# Tuning an antibody Fv against ribosomal protein bS16

The starting design is an antibody Fv set against bacterial small ribosomal subunit protein bS16. Its heavy chain covers a patch of strands, loops and helix, while its light chain meets a basic loop alongside. All structures and binding outcomes here are computed, not measured.

Target: MVKIRLKRMGKKRKPFYHVVVADARTARDGKIIDKVGTYDPMTTPSTINIDLEKVTTWIKNGAKPTETAKKLIDIAEKAGK

Starting Fv: VH: EVQLVESGGGLIQPGGSLRLSCVVSGFTVSSYEMSWIRQAPGKGLEWVSVILLVGITYYADSVKGRFTISRDSSQNTLYLQMNSLRAEDTAVYYCARGPSYFAAWGQGTLVTVSS VL: DIQMTQSPSPLSASVGDRVTITCQASQDIGNDLNWYQQKPGKAPKLLIHDTSKLQAGVPSRFSGSGSGTDFTFTISSLQPEDIATYYCQQHGELPFTFGGGTKVEIK

Predicted starting complex, target first:
Amino acid sequence: MVKIRLKRMGKKRKPFYHVVVADARTARDGKIIDKVGTYDPMTTPSTINIDLEKVTTWIKNGAKPTETAKKLIDIAEKAGK
Amino acid sequence: EVQLVESGGGLIQPGGSLRLSCVVSGFTVSSYEMSWIRQAPGKGLEWVSVILLVGITYYADSVKGRFTISRDSSQNTLYLQMNSLRAEDTAVYYCARGPSYFAAWGQGTLVTVSS
Amino acid sequence: DIQMTQSPSPLSASVGDRVTITCQASQDIGNDLNWYQQKPGKAPKLLIHDTSKLQAGVPSRFSGSGSGTDFTFTISSLQPEDIATYYCQQHGELPFTFGGGTKVEIK
Repeated sequence: MVKIRLKRMGKKRKPFYHVVVADARTARDGKIIDKVGTYDPMTTPSTINIDLEKVTTWIKNGAKPTETAKKLIDIAEKAGK
Repeated sequence: EVQLVESGGGLIQPGGSLRLSCVVSGFTVSSYEMSWIRQAPGKGLEWVSVILLVGITYYADSVKGRFTISRDSSQNTLYLQMNSLRAEDTAVYYCARGPSYFAAWGQGTLVTVSS
Repeated sequence: DIQMTQSPSPLSASVGDRVTITCQASQDIGNDLNWYQQKPGKAPKLLIHDTSKLQAGVPSRFSGSGSGTDFTFTISSLQPEDIATYYCQQHGELPFTFGGGTKVEIK
């Protein structure tokens, strides 16, 4: 099963995330299939960049977003991207 | 107008539990990263916890495992569940909007942990 | 954890004086430093974020500078309403930490 999920990046003590497509059995820090966005929660306002075209295609192909990824996708869709 | 109002502070014995609330207005609680910051009487400021936009949480080591930050979008409220309270948790607790710098604060609620 | 050392504390000055407060981080935090003002019984008020960026509505007599580990907060001409405690705060890494505070008094 292929998931769209957040992958923690950057410094151990400074949160930054990639939004990635990965096999559900792959470790959180493991190999990814594709990168579809970024999330920097430490800016004000938060910086969210989602490639909605890529996301739509992956979902059509059976990828399942996690709850946290779905929230970012929903925010990006409301922003009209 | 942005407003944050904390409540739920009080006097509690060590080992007790208390839940703080922060009712926000002028914005939706789930649309921003939200933080708790505390200040012991006569002392400086200490960051306690943050909840990210997507629900991921981080805690200061001094409270990890005992405190839980959460929110309820339907009531536009941020919470801090405090368990296994210790004397050193005595402080005014502020909620604040933001993850890294805090331009909007509540007025605080006092928690006193004493026998 | 990054430790933040503020000096002086306390500080006495006259109205009209130039006031300088320093903040030193125990490791390089780039420009990830904020300054807050707190009056008794009130929540802190953000004055400056990211070293030198003044918040909207904050008077121009307040300024900040520095980088890395050494940071300076300046009030160019102290006013009576500036009597408060001032805190620096780093956001270079979790947990975010504050300086011990500098209480500014009129002598």

Numbering is sequential along each chain. Each candidate is built on, and compared with, the best design so far, called the template.

## CDR-H2 and the CDR-L3 edge

The first candidate is heavy p.Ile56Met + light p.Glu93Ile. Heavy Ile56 rests against target Tyr17, and light Glu93 forms a salt bridge with target Arg13. Were the binder to take on both, the predicted result would be a large loss of binding. Met56 extends to target Leu6 and Thr68, while Ile93 still touches Arg13 but cannot pair with its charge. Light Asp1 loses its bridge to Arg13 too. Neither mutation can be blamed individually.

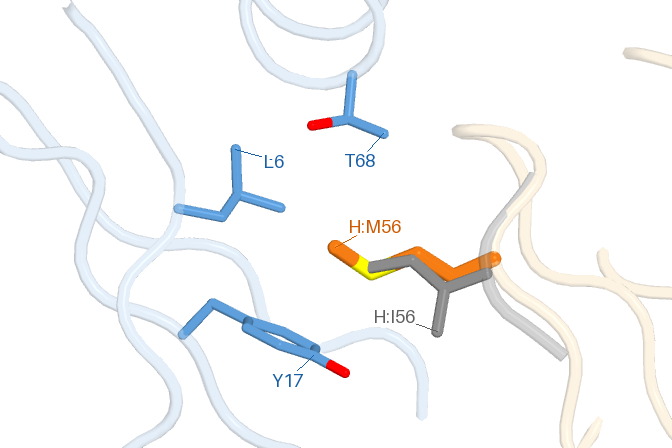
Heavy p.Ile56Met beside target Leu6, Tyr17 and Thr68, with the old side chain gray, the new one orange and target residues blue. Throughout, dashed lines are the polar contacts of just the one model drawn; the discussion ignores those that don't recur across predictions.

Light p.Gly92Pro replaces a glycine that grazes target Lys14. This variant's affinity is estimated to be close to the template's. Proline makes equally faint contact, so the position seems to tolerate a stiffer backbone.

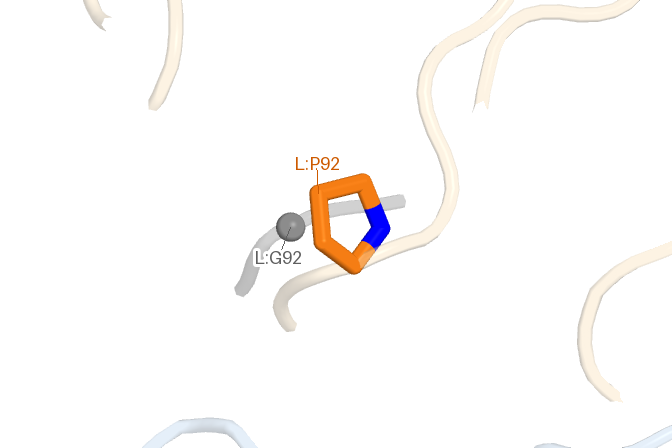
Light p.Gly92Pro, with no target residue near enough to draw.

Light p.Glu93His + p.Leu94Val alters the glutamate paired with target Arg13 and the leucine lying against target Pro15. The variant is predicted to bind about as strongly as the template. Val94 lets go of Pro15 but keeps the backbone hydrogen bond to Arg13, and heavy Tyr58 gains packing against target Arg8. The Arg13 salt bridges vanish again, so their loss alone probably does not explain the first candidate. The template stays.

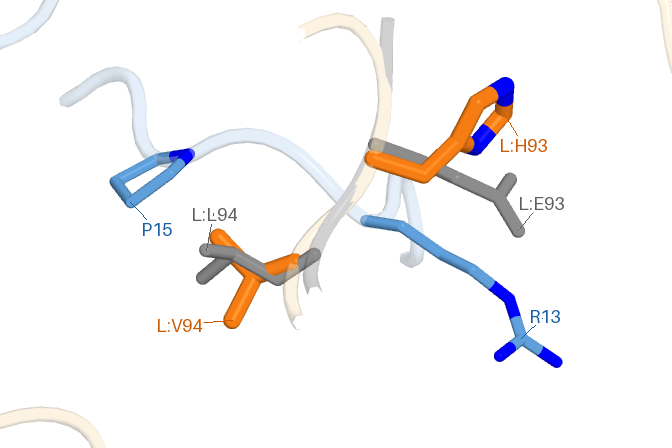
Light p.Glu93His + p.Leu94Val near target Arg13 and Pro15.

## The heavy loops around target Tyr39 and Met42

Heavy p.Pro99Asp replaces a CDR-H3 proline nestled against target Met42. With this mutation, the modelled hold on the target loosens. Aspartate only skims target Pro41 through Thr44, and a carboxylate is probably a poor partner for the nonpolar proline and methionine there.

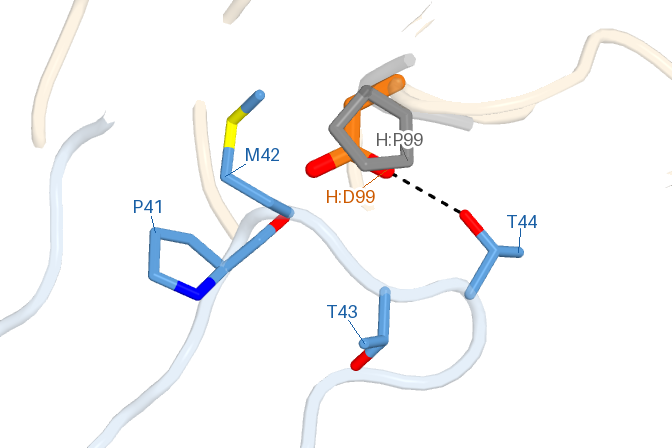
Heavy p.Pro99Asp beside target Pro41, Met42, Thr43 and Thr44.

Next is heavy p.Val54Leu + p.Ser100Glu. Val54 sits among target Tyr39, Thr68 and Leu72, and Ser100 hydrogen-bonds to the target Met42 backbone. Predicted recognition of the target is much poorer. The variant has no reliable modelled placement, so its contacts cannot be read. Both side chains grow, making crowding a possible cause.

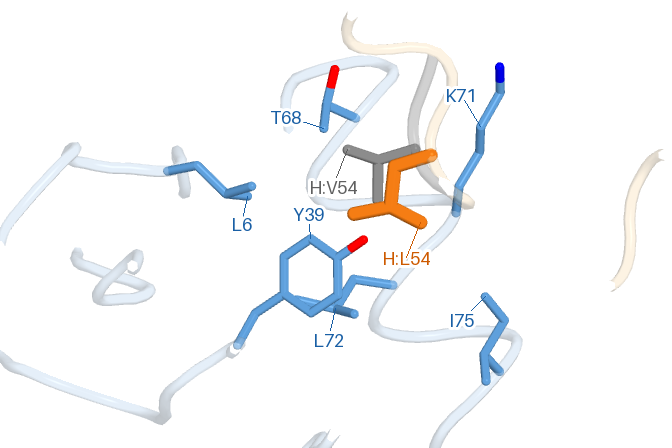
Heavy p.Val54Leu among target Leu6, Tyr39, Thr68, Lys71, Leu72 and Ile75.

Heavy p.Leu53Ile changes a residue that touches target Ile75 and hydrogen-bonds through its backbone to target Tyr39. Were the binder to adopt it, binding would be expected to improve, and this becomes the template. Ile53 only brushes target Tyr39, Ser46, Lys71 and Ile75, so the contacts do not explain the gain. Its branching near the backbone may suit the loop's shape.

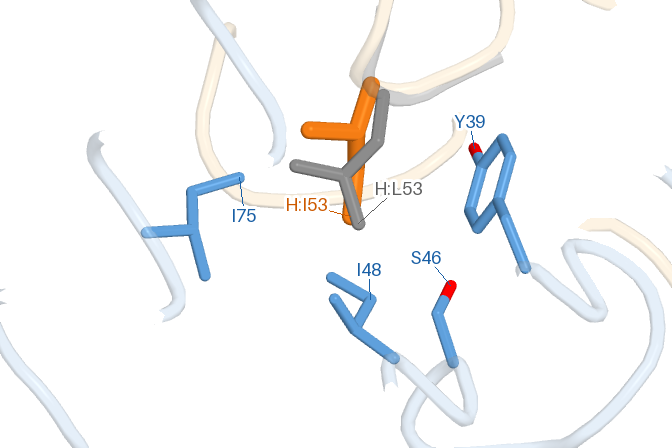
Heavy p.Leu53Ile near target Tyr39, Ser46, Ile48 and Ile75.

Heavy p.Ile56Pro + p.Tyr58Leu changes two neighbours of target Tyr17. Ile56 leans on it, while Tyr58 hydrogen-bonds to it and to target Arg8 and covers target Pro15. Affinity is estimated to be far below the template's. Both replacements make only glancing contact, and new backbone hydrogen bonds from heavy Ser30 and Ile53 do not compensate. Leucine lacks the hydroxyl, and proline may also distort the loop.

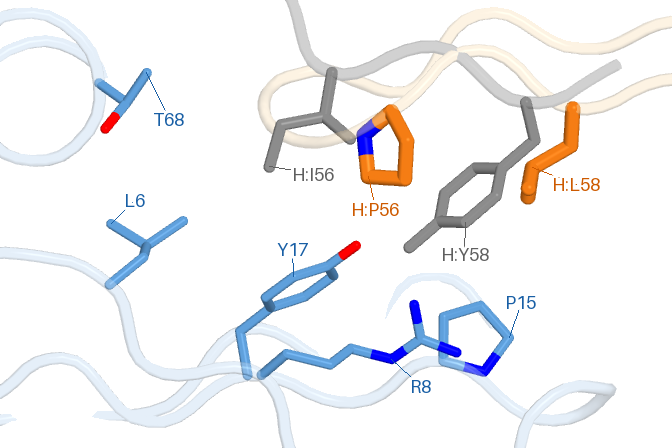
Heavy p.Ile56Pro + p.Tyr58Leu facing target Leu6, Arg8, Pro15, Tyr17 and Thr68.

Heavy p.Ser100Met tests the serine bonded to the target Met42 backbone on its own. The variant is predicted to bind less strongly than the template. Methionine lies against target Met42 and Thr43 but gives up the hydrogen bond, suggesting that a small polar group is worth more here than extra packing.

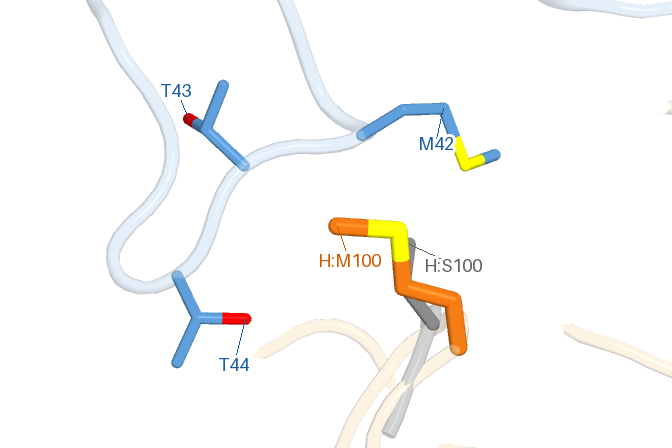
Heavy p.Ser100Met beside target Met42, Thr43 and Thr44.

Heavy p.Tyr58Arg + p.Ser100Gly removes the hydroxyls serving target Arg8, Tyr17 and Met42. With this pair, the computed hold loosens sharply. Arg58 hardly reaches target Arg8, Lys12 and Tyr17, Gly100 makes no lasting contact, and light Asp32 loses its salt bridge to target Lys14. Lost hydrogen bonds and added positive charge beside a basic patch could both contribute.

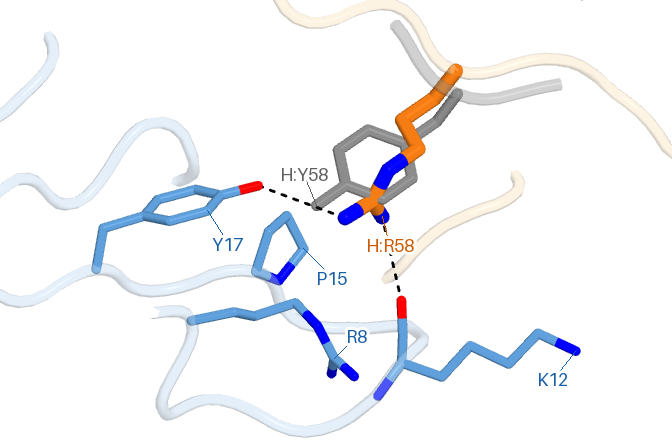
Heavy p.Tyr58Arg near target Arg8, Lys12, Pro15 and Tyr17.

## Where CDR-L3 and CDR-H3 meet the target loops

Light p.Gly92Phe + p.Pro95Gly changes residues that graze target Lys14 and Arg13, respectively. Predicted recognition is essentially intact. Phe92 lies along Lys14 and bonds to it through the backbone, while Gly95 stays peripheral. However, the light Asp32 salt bridge and heavy Pro99's packing against target Met42 disappear, so gains and losses may cancel. The template is unchanged.

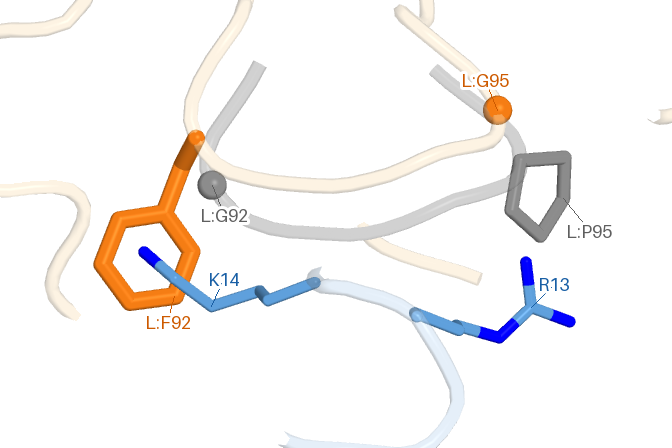
Light p.Gly92Phe + p.Pro95Gly beside target Arg13 and Lys14.

Heavy p.Pro99Phe + p.Tyr101Arg replaces the residues resting on target Met42 and Thr44. Were the binder to take on both, the predicted result would be better binding, and the pair is carried forward. Phe99 spans target Pro15, Pro41 and Met42, while Arg101 retains the Thr44 contact. Heavy Val54 also reaches target Leu6, and light Leu94 engages target Arg13 more fully. A ring filling a nonpolar patch is a plausible explanation, though arginine may share the credit.

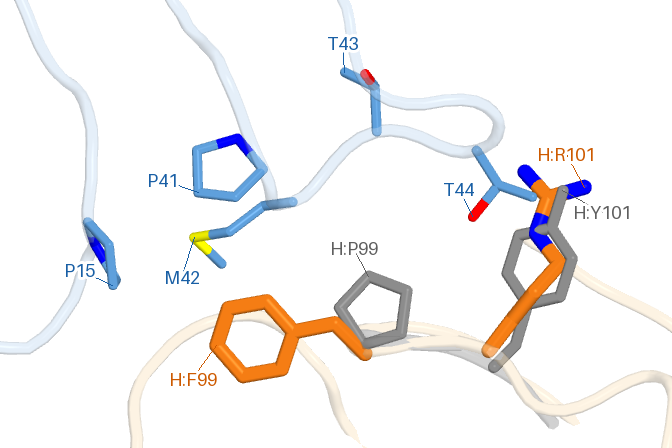
Heavy p.Pro99Phe + p.Tyr101Arg against target Pro15 and Pro41 through Thr44.

## The surface around target Tyr17 and Pro41

Heavy p.Ile56Tyr + light p.Phe96Leu changes residues touching target Tyr17 and Met42, respectively. Affinity is estimated to be higher than the template's, so both mutations stay. Tyr56 covers target Leu6, Tyr17 and Thr68, while Leu96 has no persistent target contact. Methionine at heavy 56 reaches the same residues in a much poorer candidate, so reach alone is not the explanation. The flat ring may fit better, or the accompanying mutations may make the difference.

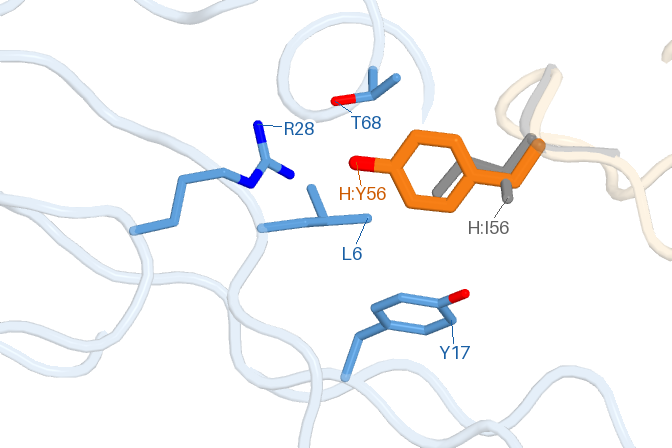
Heavy p.Ile56Tyr near target Leu6, Tyr17, Arg28 and Thr68.

Heavy p.Leu52Asn + p.Phe99Leu alters the leucine against target Tyr17 and Pro41 and the ring spanning target Pro15, Pro41 and Met42. The variant is predicted to bind far less strongly than the template. Asn52 shifts to target Tyr39, and Leu99 falls short of Pro15. Thinner nonpolar coverage probably outweighs a new hydrogen bond from heavy Arg101 to the target Thr44 backbone.

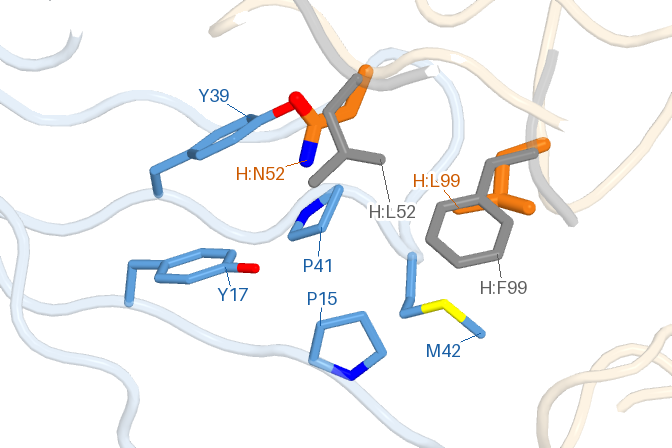
Heavy p.Leu52Asn + p.Phe99Leu near target Pro15, Tyr17, Tyr39, Pro41 and Met42.

Next comes heavy p.Ile53Phe + p.Ser100Leu. In the current template, Ile53's backbone bonds to target Tyr39, and Ser100 still bonds to target Met42. With these mutations, the modelled hold loosens greatly. Phe53 presses against target Tyr39 and Ile75, and Leu100 against Met42 and Thr43, but both hydrogen bonds go. Heavy Glu33 also loses its contacts with target Tyr39, Pro41 and Ser46, suggesting that the added bulk pushes the surfaces apart.

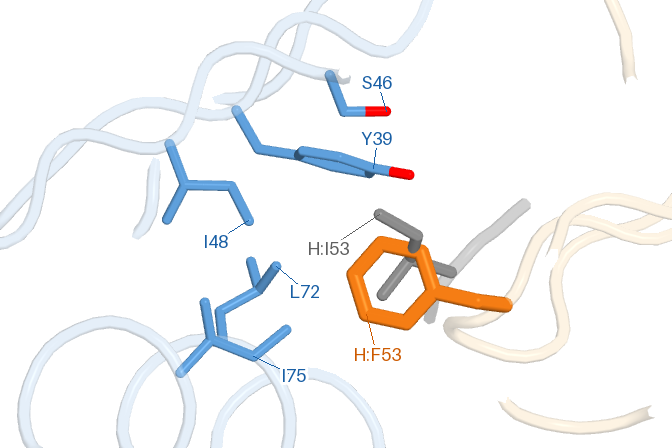
Heavy p.Ile53Phe among target Tyr39, Ser46, Ile48, Leu72 and Ile75.

Heavy p.Tyr58Trp + light p.Leu94Glu changes two residues flanking target Pro15, which also hydrogen-bond to target Tyr17 and Arg13, respectively. Predicted recognition is much poorer. Trp58 keeps Pro15 but loses the Tyr17 bond, and Glu94 leaves Pro15 without forming a salt bridge to Arg13. Valine at light 94 also gives up Pro15 in a tolerated candidate, which points tentatively to the tyrosine replacement or the new charge.

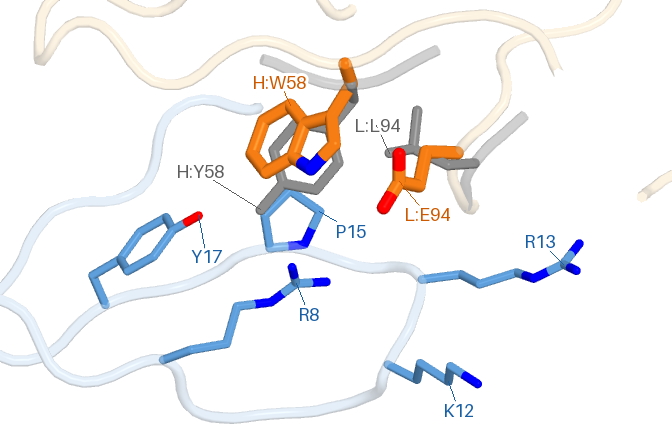
Heavy p.Tyr58Trp + light p.Leu94Glu near target Arg8, Lys12, Arg13, Pro15 and Tyr17.

Heavy p.Phe99Trp enlarges the ring against target Pro15, Pro41 and Met42. Were the binder to adopt it, a large loss of binding would be expected. Tryptophan touches the same residues, and heavy Ser100 even gains a hydrogen bond to target Thr44. The contacts do not explain the drop, though the larger ring may fit awkwardly.

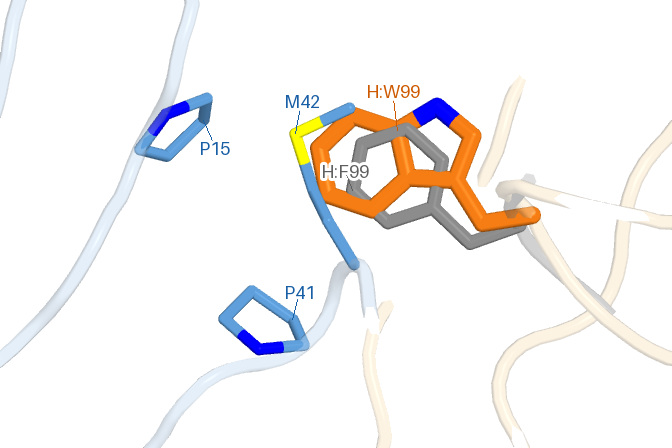
Heavy p.Phe99Trp beside target Pro15, Pro41 and Met42.

## The whole interface

The best design carries heavy p.Leu53Ile + p.Ile56Tyr + p.Pro99Phe + p.Tyr101Arg and light p.Phe96Leu. It is predicted to bind far better than the starting Fv, with a confidently modelled interface.

Final Fv: VH: EVQLVESGGGLIQPGGSLRLSCVVSGFTVSSYEMSWIRQAPGKGLEWVSVILIVGYTYYADSVKGRFTISRDSSQNTLYLQMNSLRAEDTAVYYCARGFSRFAAWGQGTLVTVSS VL: DIQMTQSPSPLSASVGDRVTITCQASQDIGNDLNWYQQKPGKAPKLLIHDTSKLQAGVPSRFSGSGSGTDFTFTISSLQPEDIATYYCQQHGELPLTFGGGTKVEIK

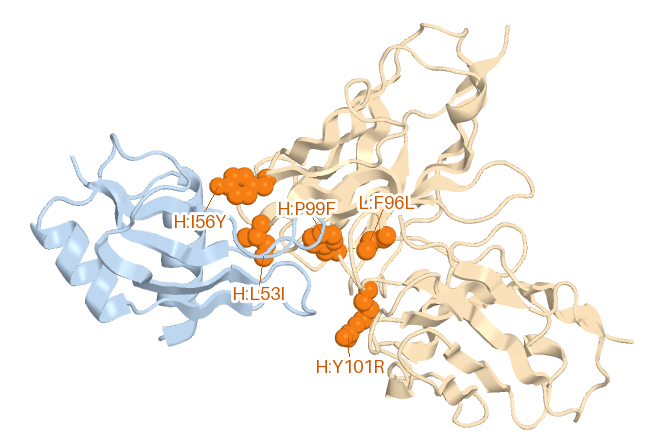
The final complex, with the target pale blue, the binder pale orange and side chains that differ from the start as orange spheres.

## What bS16 asks of a binder

The predictions favor closely fitted nonpolar side chains on the heavy chain: phenylalanine at 99 over target Pro15, Pro41 and Met42, tyrosine at 56 over target Leu6, Tyr17 and Thr68, and compact Leu52, Ile53 and Val54. Of these, only the gain from Ile53 is shown in isolation.

They also favor keeping the hydrogen bonds from heavy Glu33 to target Tyr39 and Ser46, heavy Tyr58 to target Tyr17, and heavy Ser100 to the target Met42 backbone. Every candidate replacing Tyr58 or Ser100 fares worse, although most carry a second mutation.

The light-chain edge looks more forgiving. Light 92 accepts varied side chains, and individual salt bridges appear dispensable, while light 94's backbone bond to target Arg13 persists across its substitutions. The predictions argue against aspartate or tryptophan at heavy 99, bulk at heavy 100, and generally trading a well-placed hydrogen bond for more surface contact.